The target is a SnoaL-like domain-containing protein.

Target sequence: MGYPRSMTEQTPLTCVLGFVRAIEAGGGAAEVDGFLAEDFTLVEAPHVLAPEGTRRTRDQVLAGAEQSRQVVSNQRFDVRRTTCEGNRVVLEVDWSATLLMNLRYWDAGDTIRARTTSVFEVREGRITSQDSYDCYFTGDEDDADEVQPAAE

Starting minibinder: NFTDFDFDNIKSLSSTQLKKSDDDDDDDDDEEYLVQYETLSGELGSLLIRMKGGNSSITKTTSSGTTKSKVSKKEAEKLLDRIFAFMLRVFL

In silico complex, binder last:
């Protein structure tokens, strides 16, 4: 029973957590690039802001690292649970961020939140795919009693 | 119908709010957003999205010219929601 050399820096879990930390810290393409395989693909299952889901290429994710900061600040990934089996990593996350502009269901300054589950595949120290299941909290549940008087 | 905007071909977007609701109360809800984008091939373009009741429109400008489309307010709002969703979680 021997430990692999340099094991402390090269596991599927540490790769995925490093990726998430880079995004949380506001990293741009240079900070995120090393975590993603050349053929990386992100797939989002349908959710309230993309009813048919989305598919994004590696280049779109790298470019998006900076552009997301035009929409939100204070991004947080509160990882509630990790599950690892071989090259597959599953993160269950309470995600939140502060909106910098109005977004259809929310106003600038609001905290937007989602519970997410993401399934990552990792190969040779890089992420090859991410499938994300994102459940956004809309404003209806907490403020149903205090409806704004828009309908008059 | 503005389902023609091909988000799969978009490398990056930015959005600037040009007009907010007036300080006056005349029910005008007249908002404008300028969305500037770059495609995966490096082509630049913009969308001027105006949401004003029955007078909502999307004006697309590229190197080939400018096209203005009259749309419903709901269609304009849907496009903005898709744009912000693209920008909001594009790396997750």
């Amino acid at each position: 029973m021997g430990y692999p050399r340099s094991m402390t820096e090269q596991t599927p879990l540490t790769c995925v957590l490093g990726f998430v930390r880079a995004i949380e810290a506001g990293g741009g393409a240079a900070e995120v690039d090393g975590f993603l395989a050349e053929d990386f693909t992100l797939v989002e299952a349908p959710h309230v802001l993309a009813p048919e889901g989305t598919r994004r290429t590696r280049d779109q994710v790298l470019a998006g690292a900076e552009q997301s900061r035009q929409v939100v600040s204070n991004q947080r990934f509160d990882v509630r649970r990790t599950t690892c089996e071989g090259n597959r990593v599953v993160l269950e996350v309470d995600w939140s961020a502060t909106l910098l502009m109005n977004l259809r269901y929310w106003d600038a300054g609001d905290t937007i939140r989602a519970r997410t589950t993401s399934v990552f595949e990792v190969r040779e120290g890089r992420i090859t795919s991410q499938d994300s299941y994102d459940c956004y909290f809309t404003g209806d549940e907490d403020d149903a009693d205090e409806v704004q008087p828009a309908a008059e | 119908n503005f389902t023609d905007f091909d988000f799969d071909n978009i490398k990056s977007l930015s959005s600037t709010q040009l007009k907010k609701s007036d300080d006056d109360d005349d029910d005008d809800d007249d908002e404008e957003y300028l969305v500037q984008y770059e495609t995966l091939s490096g082509e630049l373009g913009s969308l001027l999205i105006r949401m004003k009741g029955g007078n909502s429109s999307i004006t697309k400008t590229t190197s080939s010219g400018t096209t203005k489309s009259k749309v419903s307010k709901k269609e304009a709002e849907k496009l903005l929601d898709r744009i912000f969703a693209f920008m909001l979680r594009v790396f997750l």

All structures and outcomes described here come from model predictions, and none has been measured experimentally.

Trial 1 applies p.Asp81Tyr and p.Val90Glu to the starting binder, the first baseline. Predicted binding to the target after these mutations: reduced, tentatively. In the baseline, Asp81 in the binder's helix rests against target Arg104, and Val90 in the following loop against target Gly64. The variant has no reliable pose. Removing an acid beside an arginine could be costly, as could putting a charge in a hydrophobic contact. Both mutations are dropped.

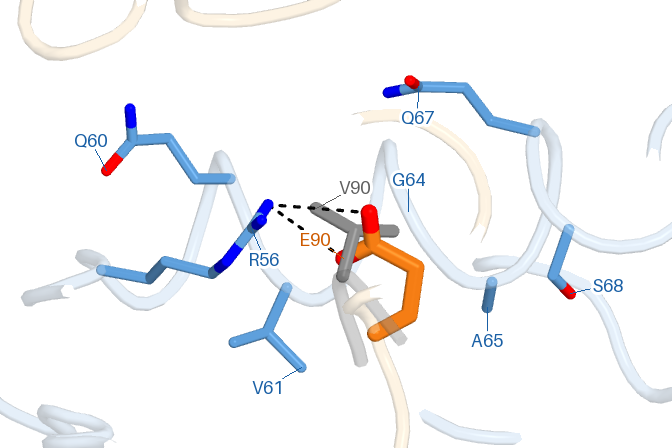
Binder p.Val90Glu with target Arg56, Gly64 and Gln67, showing the old side chain in gray, the new in orange and target residues in blue. In every panel, a dashed line is a polar contact in that particular model; the text follows the consensus of the predictions, so the two can differ.

Trial 2 makes p.Asp29Ala and p.Val90Gly. In terms of predicted binding, the pair presumably makes the binder superior to the baseline. Loop position 29 has no lasting target contact with either residue. Position 90 trades its packing on target Gly64 for a backbone hydrogen bond to target Glu44. Glycine's flexibility may let the loop reach this partner, although neither mutation is tested alone. Both enter the baseline.

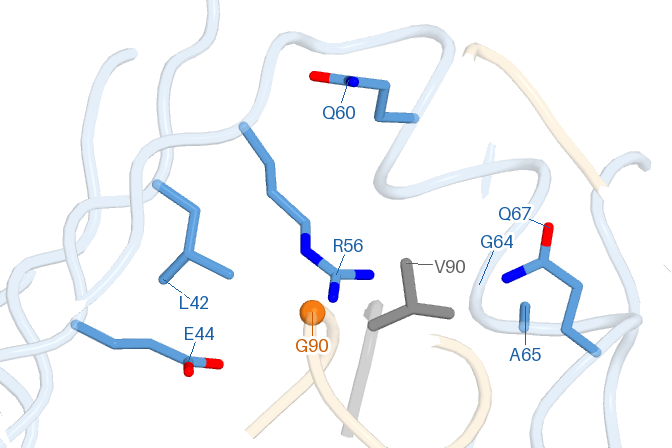
Binder p.Val90Gly with target Glu44, Arg56 and Gly64.

In trial 3, p.Ser12Thr with p.Ala85Tyr is expected to weaken binding greatly. Strand position 12 only grazes target Ala63 and Gln67, before and after. Ala85, in the helix, touches target Leu49, whereas tyrosine also reaches target His47, Ala50 and Tyr136 and hydrogen-bonds to target Glu44 and His47. However, the pose shifts: binder Ser15 loses its backbone hydrogen bond to target Gln70, and binder Met87 leaves target Gln67. The ring may fit only by displacing the binder. The baseline stays.

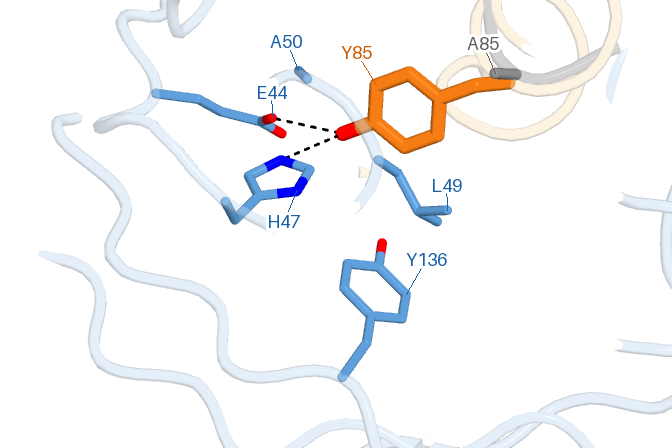
Binder p.Ala85Tyr with target Glu44, His47, Leu49, Ala50 and Tyr136.

Trial 4 combines p.Ser12Thr and p.Phe84Ile. Predicted binding after these mutations: sharply reduced, tentatively. Thr12 now packs against target Ala63. In the helix, Ile84 keeps the phenylalanine's contacts with target Val71 and Met101 and adds target Leu103. The pose moves, bringing binder Phe91 against target Gly64 and Ala65. These gains do not explain the decline, though a branched side chain may replace a flat ring poorly. Neither mutation is kept.

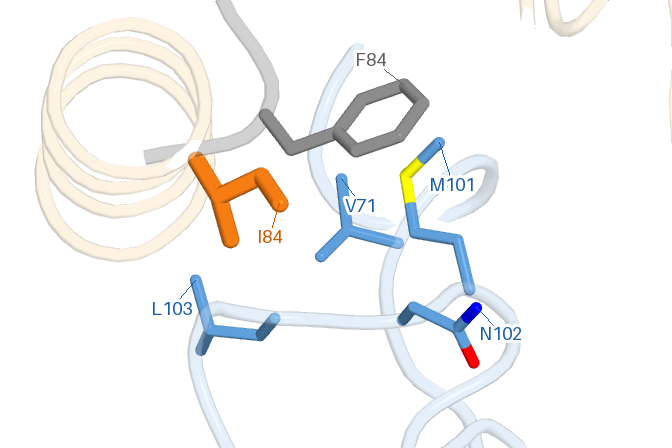
Binder p.Phe84Ile with target Val71, Met101 and Leu103.

Trial 5 introduces p.Lys11His, p.Leu88Met and p.Gly90Gln. In the prediction, they presumably leave the binder far inferior to the baseline. Beforehand, strand residue Lys11 brushes the target around Asp59, helix residue Leu88 sits against target Leu49, Val72 and Trp95, and Gly90 bonds to target Glu44. Afterwards, the binder cannot be placed with confidence. As in trial 1, a long polar side chain at 90 is a suspect, but the cause is not isolated. All are discarded.

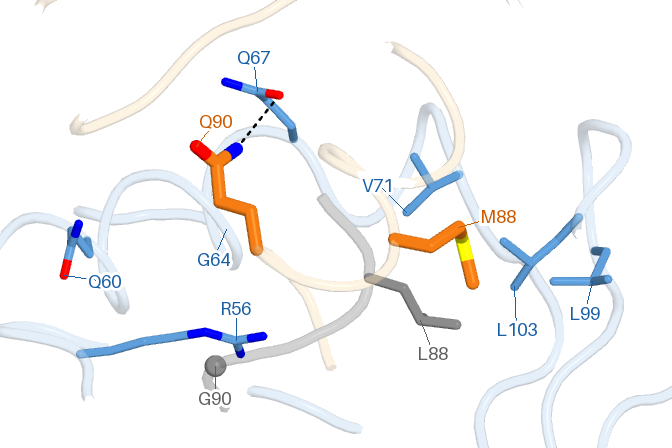
Binder p.Leu88Met and p.Gly90Gln with target Arg56, Gly64, Gln67 and Val71.

In trial 6, the set p.Asp8Asn, p.Asn9Lys and p.Arg89Gly is expected to improve binding. Loop position 8 still only skims target Gln60, and 9 still has no stable contact. Arg89, just past the helix, lies against target His47, Leu49, Ala50 and Thr54, but its positive charge is close to that of target Arg56. Glycine gives up the packing while keeping the backbone hydrogen bond to that arginine. Relief of repulsion is a plausible explanation, though the other mutations may contribute. All three carry forward.

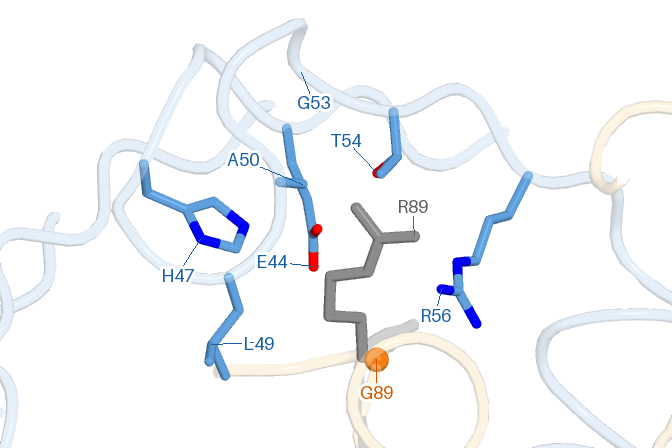
Binder p.Arg89Gly with target His47, Leu49, Ala50, Thr54 and Arg56.

Trial 7 makes p.Glu31Asn, p.Glu38Lys and p.Ala85Val. Predicted binding after these mutations: greatly reduced, tentatively. Strand positions 31 and 38 never settle against the target. Val85 keeps target Leu49 and adds target His47 and a backbone hydrogen bond to target Arg56. Despite a new salt bridge from binder Lys78 to target Glu52, there are costs: binder Arg82 approaches the like charge of target Arg56, and binder Ser15 and Asp81 lose hydrogen bonds to target Gln70 and Arg104, respectively. Even modest bulk at 85 may disturb the fit. The baseline stands.

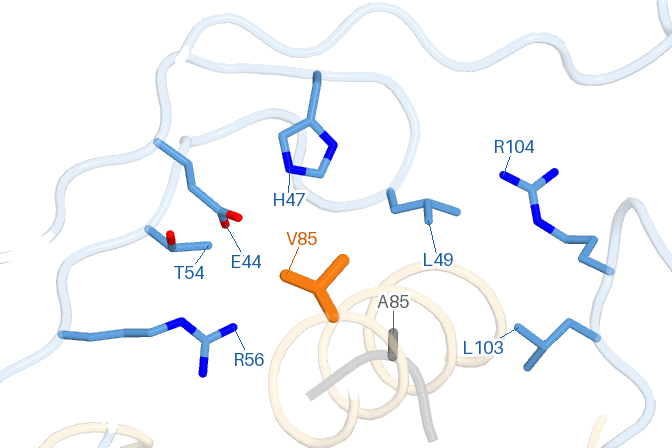
Binder p.Ala85Val with target His47, Leu49 and Arg56.

Trial 8 pairs p.Leu40Phe with p.Ala85His. For modelled binding, this presumably makes the binder much inferior to the baseline. Loop position 40 extends its packing from target Gln60 to Asp59, and His85 forms hydrogen bonds to target Glu44, His47 and Arg56 that alanine lacks. The binder shifts, and its Ile10, Ser15 and Asp81 lose their hydrogen bonds to target Gln60, Gln70 and Arg104, respectively. The local gains apparently cannot offset the broken anchors. Both mutations are dropped.

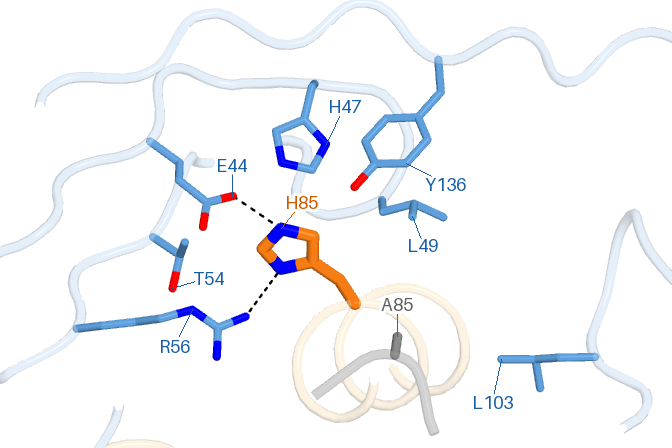
Binder p.Ala85His with target Glu44, His47, Leu49 and Arg56.

In trial 9, p.Asn8Met with p.Lys11Arg is expected to weaken binding substantially. Met8 packs against target Asp59 and Gln60, closer than asparagine comes. Arg11, despite keeping the positive charge, loses the lysine's contact with target Asp59. In the shifted pose, the backbone bonds from binder Ile10, Leu13 and Ser15 to target Gln60, Gln67 and Gln70 give way to bonds from binder Phe7 and Ile10 to target Gln60 and Gln67. This suggests that the strand has slipped along the target helix. The baseline is unchanged.

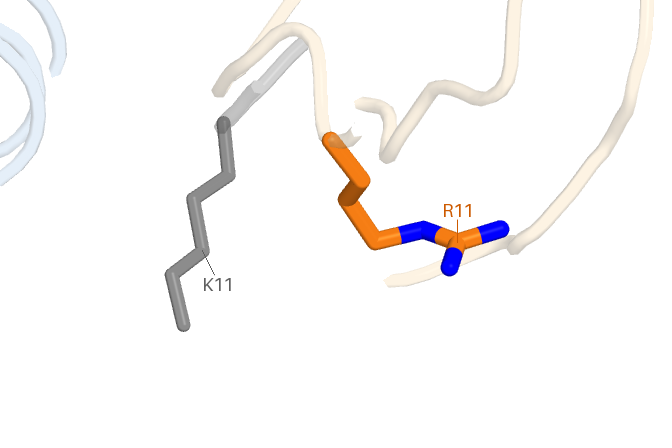
Binder p.Lys11Arg, with the old binder laid onto the new pose and no target residue near enough to draw.

Trial 10 tries p.Asp81Val and p.Gly89His. Predicted binding after these mutations: strongly reduced, tentatively. Val81 still touches target Arg104 but forfeits the aspartate's salt bridge and its hydrogen bond to that residue's backbone. His89 hydrogen-bonds to target Glu44 and Tyr136 in place of glycine's backbone bond to target Arg56, while binder Gly90 loses its bond to target Glu44. Either the missing charge or the crowded loop could be responsible. Neither mutation is retained.

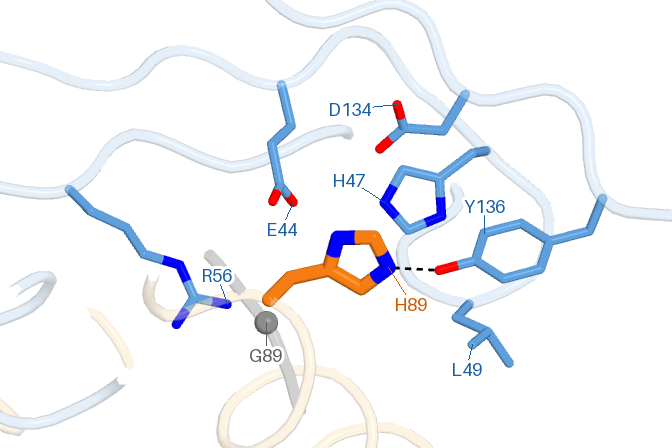
Binder p.Gly89His with target Glu44, His47, Arg56 and Tyr136.

Trial 11 brings p.Ser12Glu, p.Met87Leu and p.Phe91Leu. In terms of predicted binding, the result is presumably far inferior to the baseline. Position 12 remains peripheral. In the helix, Leu87 keeps only target Val71, losing methionine's packing on target Gln67 and Gln70 and its backbone bond with target Ser68. Loop position 91 leaves target Phe19, Val20, Ile23 and Phe77 for target Ser68, Val72, Gln75 and Trp95. The pose shifts, and binder Phe84 loses target Met101. Leucine may lack the reach needed at either site. All are discarded.

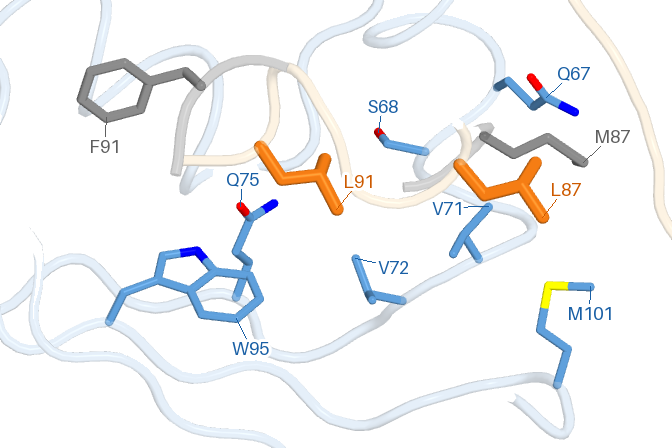
Binder p.Met87Leu and p.Phe91Leu with target Gln67, Ser68, Val71 and Trp95.

In trial 12, p.Leu13Met with p.Phe91Met is expected to improve binding. Strand position 13 keeps its backbone hydrogen bond to target Gln67. Met91 retains target Ile23 but exchanges the ring's other partners for target Val61, Gly64, Ala65 and Ser68. A flexible hydrophobic chain may suit these small helix residues. However, Phe91 has the same partners in the starting design, so contacts alone do not settle the cause. Both mutations join the baseline.

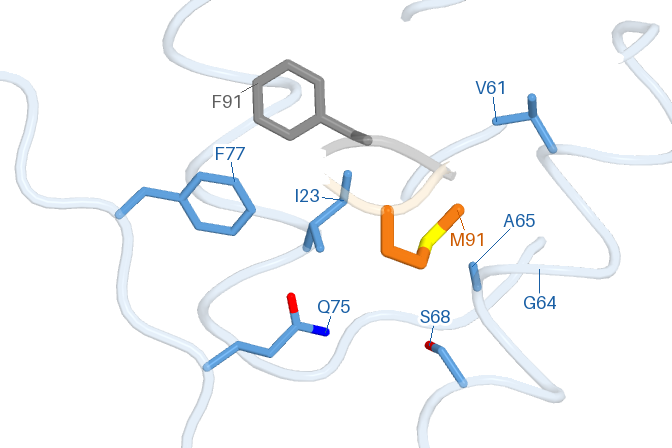
Binder p.Phe91Met with target Ile23, Val61, Gly64, Ala65 and Ser68.

Trial 13 makes p.Lys11Leu, p.Gln36Thr and p.Met91Pro. Predicted binding after these mutations: about unchanged, tentatively. Leu11 keeps target Asp59 and adds target Gln60, while strand position 36 stays out of steady contact. Pro91 moves from methionine's site to target Trp95, Thr116, Asp134 and Tyr136. Binder Leu92 gains target Val20, and binder Leu88 loses target Trp95. The tail seems able to repack, with gains and losses roughly balancing. The baseline is kept.

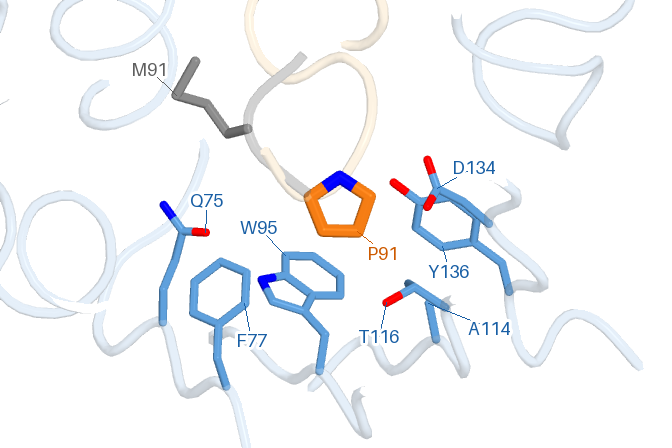
Binder p.Met91Pro with target Trp95, Thr116, Asp134 and Tyr136.

Trial 14 combines p.Lys11Leu and p.Ala85Tyr. By prediction, they presumably make the binder greatly inferior to the baseline. Tyr85 reaches well beyond target Leu49, hydrogen-bonding to target Glu44, Asp134 and Arg56. The pose shifts, position 11 leaves target Asp59 and only grazes target Gln70, and the backbone bonds of binder residues 10, 13 and 15 lose their original partners. Since Leu11 is tolerated in trial 13, tyrosine is the likelier cause. Both are dropped.

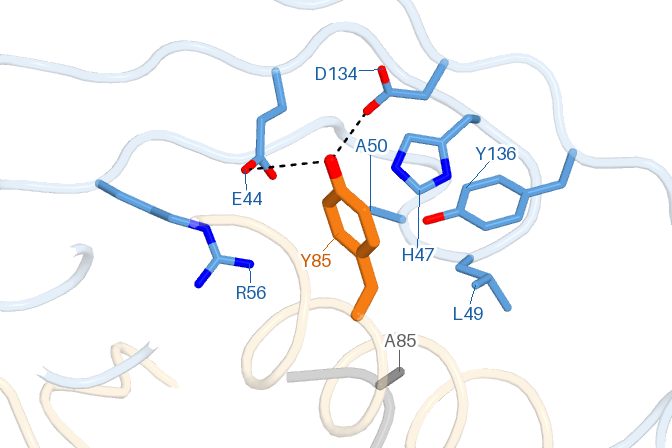
Binder p.Ala85Tyr with target Glu44, Leu49, Arg56 and Asp134.

In trial 15, p.Met13Ile with p.Ala85Tyr is expected to weaken binding severely. Ile13 preserves the backbone bond to target Gln67. Tyr85 again spreads beyond target Leu49 and hydrogen-bonds to target Glu44 and His47. Binder Phe86 gains a backbone bond to target Gln67, but binder Met91 loses target Gly64 and Ala65. Bulk at 85 may therefore unsettle the tail even without a wholesale shift. The baseline stays.

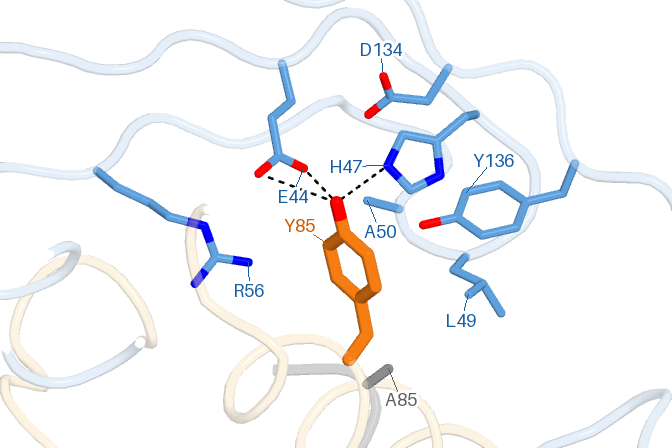
Binder p.Ala85Tyr with target Glu44, His47, Leu49 and Ala50.

The best design is that of trial 12, carrying p.Asp8Asn, p.Asn9Lys, p.Leu13Met, p.Asp29Ala, p.Arg89Gly, p.Val90Gly and p.Phe91Met. It is predicted to bind far better than the start, with a confidently modelled interface.

Final sequence: NFTDFDFNKIKSMSSTQLKKSDDDDDDDADEEYLVQYETLSGELGSLLIRMKGGNSSITKTTSSGTTKSKVSKKEAEKLLDRIFAFMLGGML

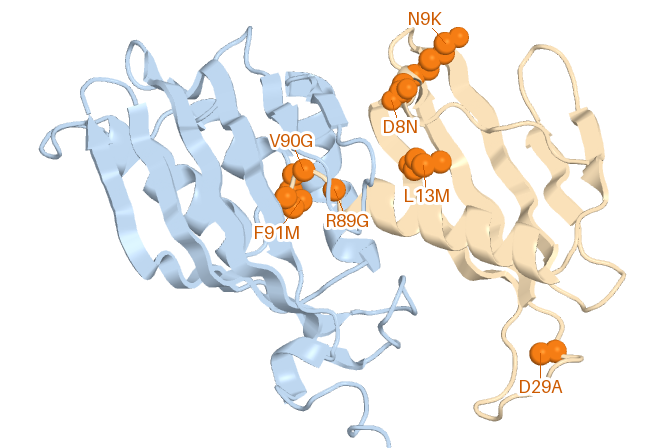
The final complex, with the target pale blue, the binder pale orange and side chains that differ from the start as orange spheres.

For this target, the predictions favor a binder whose backbone at 10, 13 and 15 hydrogen-bonds to target Gln60, Gln67 and Gln70. On the binder's helix, they favor an acid at 81 for target Arg104 and hydrophobic side chains nearby: Phe84 against target Val71 and Met101, Phe86 against target Arg56, Met87 against target Gln67, Gln70 and Val71, and Leu88 against target Val71, Val72 and Trp95. In the tail, they favor glycines at 89 and 90, bonding through the backbone to target Arg56 and Glu44. Beyond these, Met91 fits near target Ile23 and Gly64, although proline is tolerated, and Leu92 rests on target Trp95 and Tyr136.

Binder position 85 appears best kept as alanine against target Leu49, since every larger residue tried there accompanies a steep predicted decline. The predictions also argue against positive charge near target Arg56, long polar side chains at binder position 90, and new contacts that displace the strand's hydrogen bonds. Because the mutations always come in groups, each of these preferences remains an inference.